# Designing a minibinder against a ubiquitin-like domain-containing protein

The target is a ubiquitin-like domain-containing protein from Otophysi, possibly a single domain of it.

Target sequence: MELTIKLLNGDLKKLVVNGNATVGELKQLISQHFNEPPRKQKLSIDNGHRISLEDDSKTLSSYGLHSGSVVMLLITNPGPFQVFVRNVKGQTKTYDVDVNETVSAPG

Starting binder sequence: SPSEAEQRRRARALLAMYAPFLRRALRIIAADNLGIPARRVRIRFENPRLRDGILHFYAIVNRRYLFPIRMDPKRNRLPVDIHRLPASLANQ

All structures and effects on binding described here come from computation, not experiment.

## Strand 5 and its surroundings

Q: Each trial edits the best design so far, called the parent, beginning with the starting binder. What does p.Lys74Asn do in a binder loop?

A: Predicted affinity is about the same, and the parent is kept. Lys74 only grazes target Asn77, whereas Asn74 hydrogen-bonds to target Lys27 and Asp56 in a shifted pose. Meanwhile, binder Arg10 loses its packing against target Leu8 and its hydrogen bonds to the backbone of Leu8 and Asn9. The gains and losses may cancel.

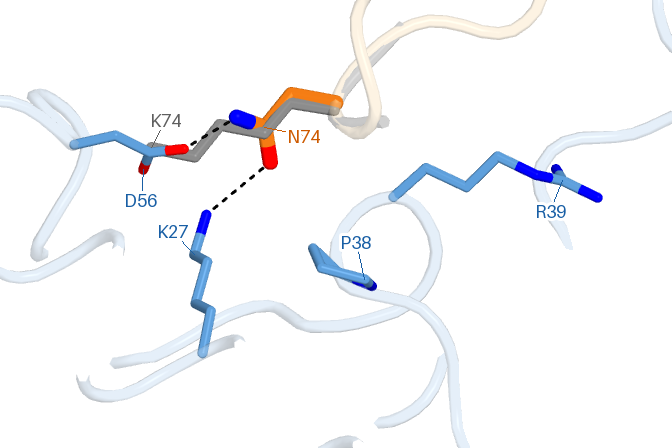
The p.Lys74Asn site near target Lys27, Pro38, Arg39 and Asp56, with the old binder laid onto the new pose, the old side chain gray, the new one orange and target residues blue. Here and below, any dashes link polar atoms that lie close in one sampled model; the text goes by what most predictions agree on, which may be fewer bonds.

Q: How does the binder respond to p.Phe21Thr/p.Arg77Glu/p.Asp81Pro, with the first edit in helix 1 and the others in strand 5?

A: The combination is predicted to weaken binding and is dropped. The variant cannot be placed reliably, so only the old contacts offer clues. Binder Phe21 rests against target Phe81, Val97, Asp98 and Val99, binder Arg77 against target Phe84, and binder Asp81 just reaches target Arg86. Losing an aromatic ring, reversing a charge and putting proline in a strand could each hurt.

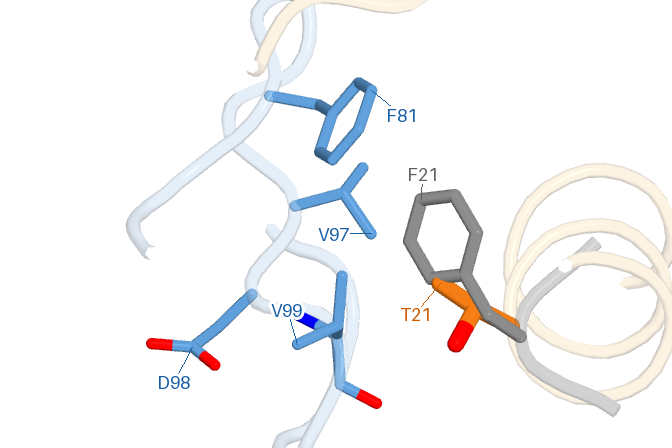
The p.Phe21Thr site near target Phe81, Val97, Asp98 and Val99, with the variant laid onto the parent's pose.

Q: What follows when p.Val80Ile enlarges a side chain in strand 5?

A: There is little change in predicted affinity, so valine stays. Either residue contacts target Val83 and forms backbone hydrogen bonds with target Phe84 and Arg86. Both are β-branched and suit a strand, which probably explains the tolerance. Binder Arg10 again loses contacts with target Leu8 and Asn9, at no evident cost.

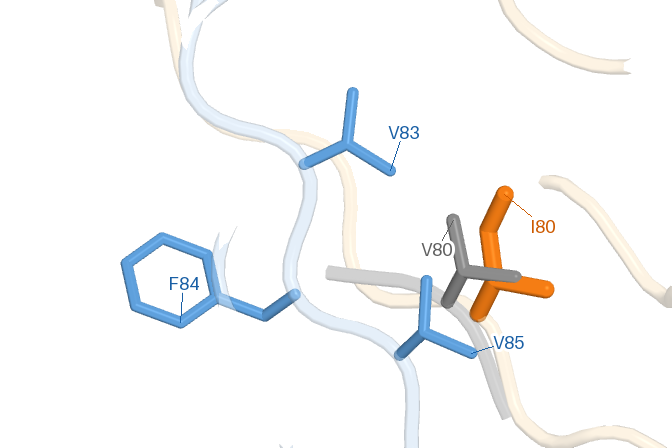
The p.Val80Ile site with target Val83, Phe84 and Val85.

Q: And when p.Leu78Val shortens a side chain in the same strand?

A: Predicted affinity is essentially unchanged, and leucine is retained. Valine preserves the backbone hydrogen bonds to target Gln82 and Phe84 and the contact with target Val83. Nearby, binder Val80 gains target Val85 while binder Asn76 loses its packing against target Asn77. Backbone pairing seems to matter more here than the exact size of the aliphatic side chain.

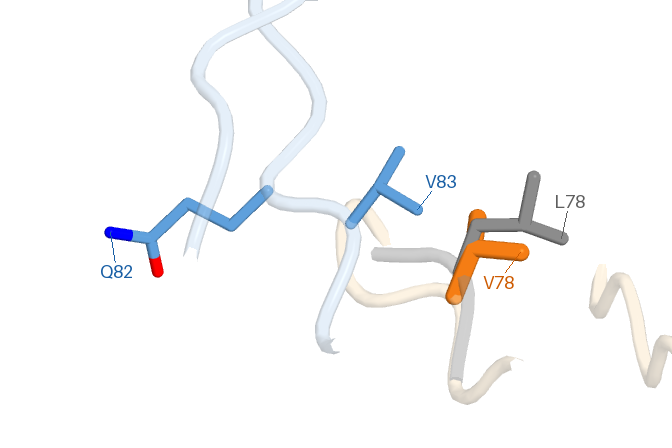
The p.Leu78Val site with target Gln82 and Val83.

## Helix 1, the strands and the loop

Q: What is the effect of p.Ala13Phe/p.Ala25Val/p.Met71Leu, two edits in helix 1 and one in strand 4?

A: Predicted affinity is much higher, and this variant becomes the parent. Ala13 scarcely reaches target Arg50, but Phe13 settles against target Leu7, Leu8, Met72 and Leu74. Val25 keeps alanine's contact with target Val97 and adds Val83. Leu71 meets target Phe81, where methionine has no steady partner. All three edits cover more hydrophobic surface, a plausible source of the gain, but none can be credited alone.

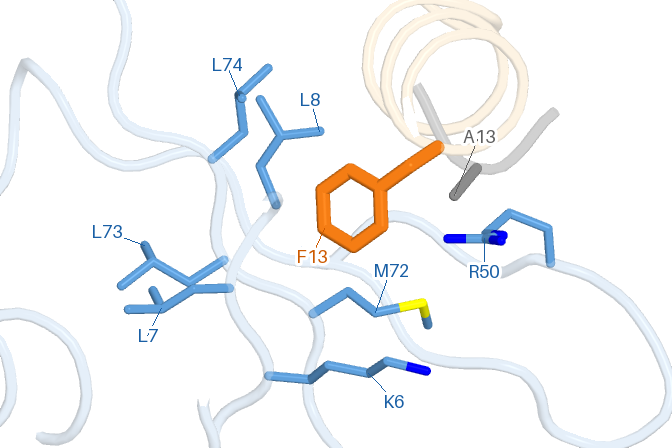
The p.Ala13Phe site with target Leu7, Leu8, Arg50, Met72 and Leu74.

Q: How does p.Phe21Tyr, which adds a hydroxyl in helix 1, affect binding?

A: It is predicted to weaken binding, so phenylalanine stays. Tyr21 keeps target Val97 and Val99 but loses Phe81 and Asp98, and binder Arg24 no longer hydrogen-bonds to the backbone of target Val99. A hydroxyl is costly to bury without a partner, and it may push the ring out of place in this largely nonpolar patch.

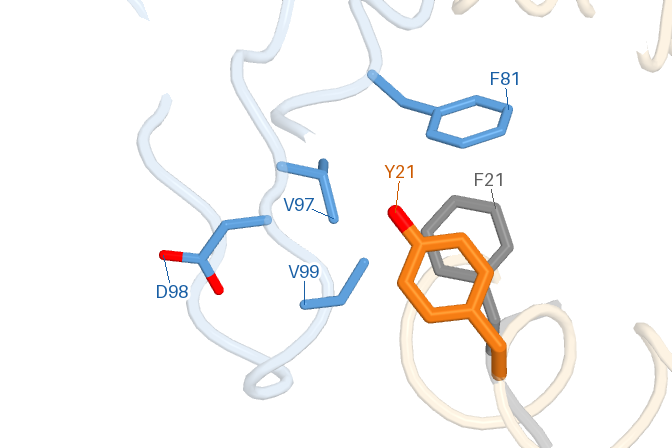
The p.Phe21Tyr site with target Phe81, Val97, Asp98 and Val99.

Q: What happens when p.Arg77Met removes a charge from strand 5?

A: Predicted affinity is much lower, and the edit is discarded. Methionine lies against target Phe84 just as arginine does. Farther away, binder Phe13 loses target Leu8 and binder Met17 loses target Leu43 and Ser44, while the gains include a salt bridge from binder Glu6 to target Lys6. The contacts at the edited position do not explain the drop.

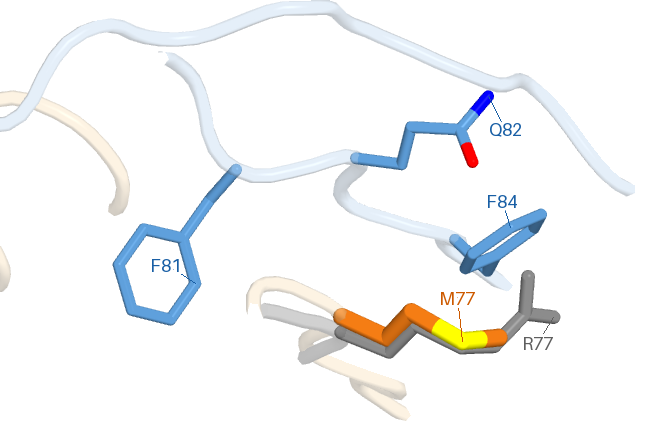
The p.Arg77Met site with target Phe81, Gln82 and Phe84.

Q: What comes of p.Phe21Tyr/p.Arg24His/p.Pro73Phe, spanning helix 1 and the loop?

A: Together they are predicted to weaken binding greatly, and the parent stands. No dependable pose emerges. In the parent, Arg24 hydrogen-bonds to the backbone of target Val99, and the backbone of Pro73 bonds to target Asn77. Histidine has a shorter reach than arginine, and replacing proline may loosen the loop. Tyr21 is already unfavorable alone, but the shares of the other edits are unknown.

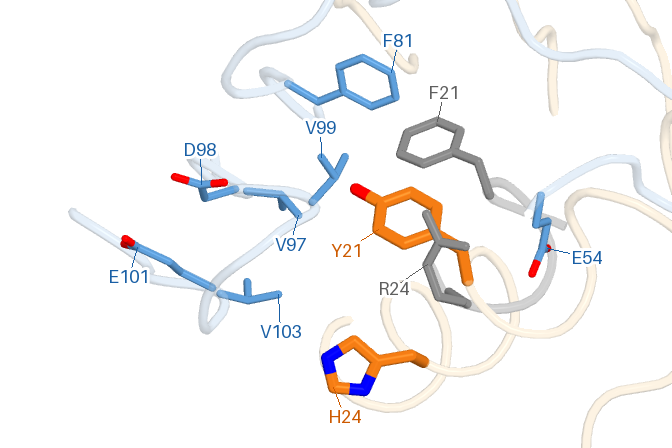
The p.Phe21Tyr/p.Arg24His sites with target Phe81, Val97, Asp98, Val99 and Glu101.

Q: How does p.Phe13His/p.Phe21Ile/p.Pro73Leu fare in the same helix and loop?

A: Its predicted affinity is far lower, so none of these edits is kept. His13 hydrogen-bonds to target Arg50 and retains Met72 but gives up Leu7, Leu8 and Leu74. Ile21 holds only target Val99 among phenylalanine's partners, and Leu73 loses the backbone hydrogen bond to target Asn77. The new polar contacts apparently cannot repay these losses, though the trial does not apportion the damage.

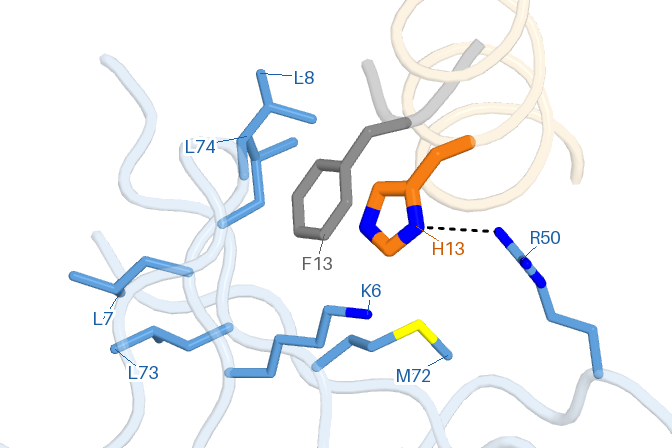
The p.Phe13His site with target Leu7, Leu8, Arg50, Met72 and Leu74.

Q: What does p.Pro79Gln do in strand 5?

A: It leaves predicted affinity about level and is not carried forward. Proline and glutamine both merely brush target Phe84, which suggests that this side chain contributes little to the interface. Elsewhere, binder Ile28 loses contact with target Tyr95.

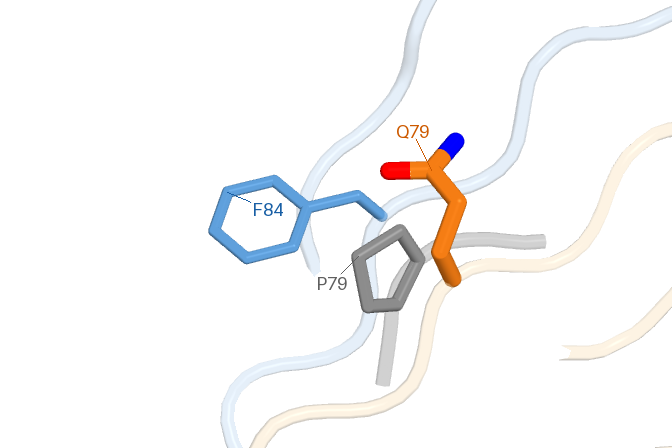
The p.Pro79Gln site with target Phe84.

Q: What results from p.Arg9Ala/p.Ile29Gln/p.Leu78Arg, two edits in helix 1 and one in strand 5?

A: The set is predicted to weaken binding sharply and is rejected. Its placement on the target is uncertain. In the parent, Arg9 has no steady target contact, Ile29 meets target Val85, and Leu78 meets target Val83 while pairing through its backbone. Placing polar and charged groups against those valines is a likely problem, although no edit is tested alone.

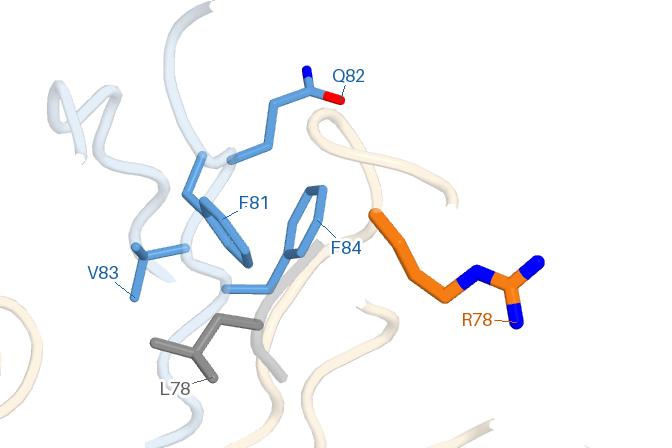
The p.Leu78Arg site near target Phe81, Gln82, Val83 and Phe84, with the variant laid onto the parent's pose.

## Helix 1 opposite target Met72 and Arg50

Q: What is the effect of p.Phe13Glu in helix 1?

A: Predicted affinity is much lower, and Phe13 remains. The ring's packing against target Leu7, Leu8, Met72 and Leu74 gives way to glancing contacts with Lys6, Leu8, Arg50 and Met72. Glutamate forms no salt bridge despite the basic residues nearby. This single edit suggests that the patch needs nonpolar coverage.

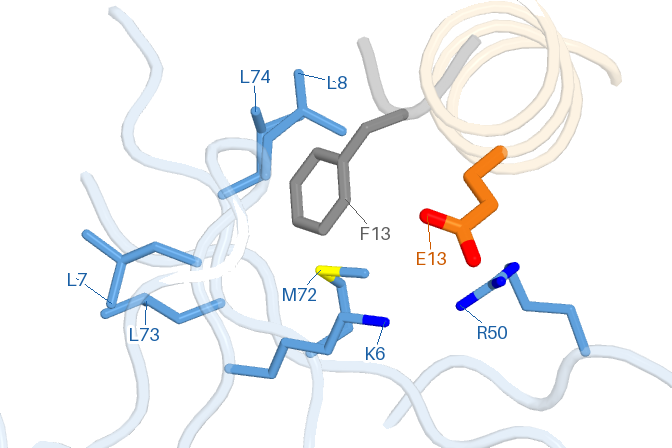
The p.Phe13Glu site with target Lys6, Leu8, Arg50, Met72 and Leu74.

Q: How does the binder respond to p.Met17Phe/p.Arg24Gly/p.Arg75Tyr, in helix 1 and the loop?

A: These edits are predicted to weaken binding greatly and are set aside. Met17 fits against target Lys42, Leu43, Ser44, Met72, Leu73 and Leu74, whereas Phe17 reaches only Lys42, Arg50 and Leu74. A rigid ring may follow this surface less well than flexible methionine. Gly24 also loses the hydrogen bond to target Val99 and may destabilize the helix. Tyr75, replacing an arginine with no steady partner, only skims target Asn77 and Phe81. The individual effects cannot be separated.

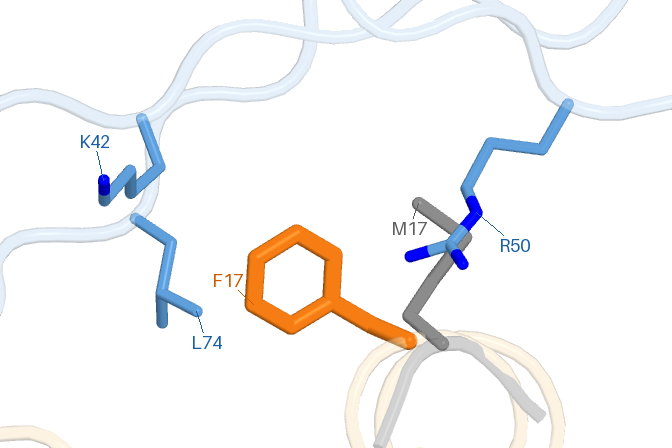
The p.Met17Phe site near target Lys42, Arg50 and Leu74, with the old binder laid onto the new pose.

Q: What happens when p.Phe13Trp puts a larger ring in helix 1?

A: Predicted affinity is lower, so the parent is kept. Trp13 retains target Met72 but loses Leu7, Leu8 and Leu74, and binder Leu71 parts from target Phe81. New contacts from binder Ala16 to target Arg50 and binder Leu50 to target Leu8 apparently do not compensate. The indole is probably too bulky to sit where phenylalanine does.

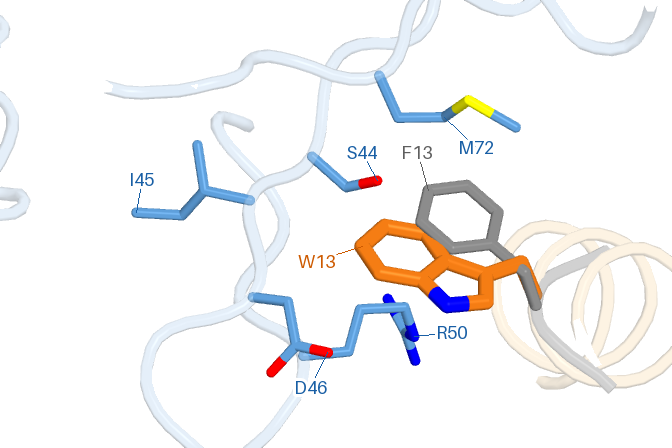
The p.Phe13Trp site near target Ser44, Ile45, Asp46, Arg50 and Met72, with the old binder laid onto the new pose.

Q: What does p.Ala16Tyr do, one turn farther along the helix?

A: It is predicted to strengthen binding, and the variant becomes the parent. Ala16 hardly reaches target Arg50. Tyr16 lies against target Arg50 and Met72 and hydrogen-bonds to the backbone of target Ile45, while binder Phe13 gains target Leu73. Tyrosine seems to suit this site because its ring finds a surface to cover and its hydroxyl finds a partner, which is not seen for Tyr21.

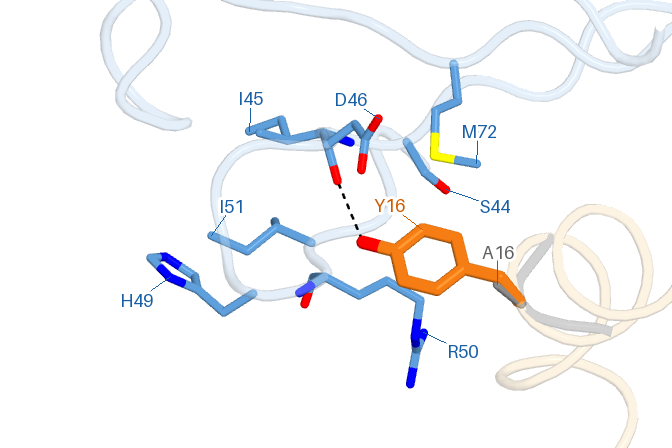
The p.Ala16Tyr site with target Ser44, Ile45, Arg50 and Met72.

## Strand 5 opposite target Arg86

Q: How does p.Ile82Pro in strand 5 affect binding?

A: Predicted affinity is far lower, and isoleucine stays. Ile82 contacts target Val85 and forms a backbone hydrogen bond with target Arg86, whereas the proline variant yields no trustworthy pose. Proline lacks an amide hydrogen and restricts the backbone, so it probably disrupts the strand pairing.

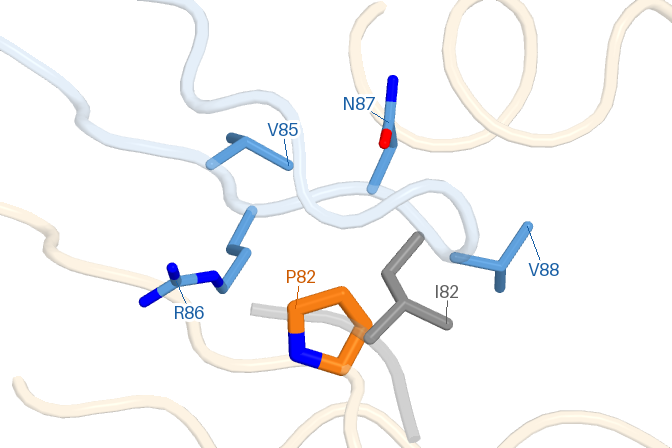
The p.Ile82Pro site with target Val85, Arg86, Asn87 and Val88.

## The whole interface

The best design overall carries p.Ala13Phe/p.Ala16Tyr/p.Ala25Val/p.Met71Leu. Its predicted affinity is much higher than the starting binder's, and its interface is modelled with confidence.

Final binder sequence: SPSEAEQRRRARFLLYMYAPFLRRVLRIIAADNLGIPARRVRIRFENPRLRDGILHFYAIVNRRYLFPIRLDPKRNRLPVDIHRLPASLANQ

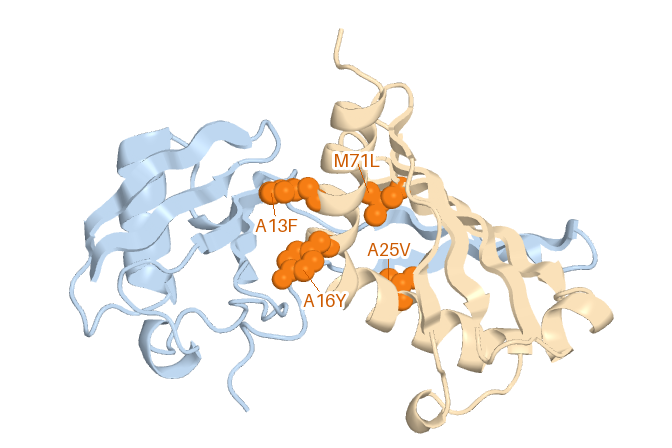
The final complex, with the target pale blue, the binder pale orange and the side chains that differ from the start shown as orange spheres.

The predictions favor a helix with closely fitted, mostly nonpolar side chains. Binder Phe13 and Met17 cover the patch around target Met72 and Leu74, while binder Tyr16 adds both packing and a hydrogen bond. Binder Phe21 and Val25, with Leu71 from strand 4, cover the patch formed by target Phe81, Val83 and Val97. Polar contacts accompany this packing: binder Arg24 bonds to the backbone of target Asp98 and Val99, and the untested binder Asp32 engages target Lys93 and Tyr95.

They also favor a strand that pairs with the backbone of target Gln82, Phe84 and Arg86 through binder positions 76, 78, 80 and 82, with aliphatic side chains at the last three and arginine kept at 77. Conservative edits at 78 and 80 are tolerated, as are asparagine at 74 and glutamine at 79. The predictions argue against glutamate or tryptophan at 13, tyrosine at 21, methionine at 77 and proline at 82. On the less direct evidence of combined edits, they also discourage phenylalanine at 17 and polar or charged side chains at 29 and 78.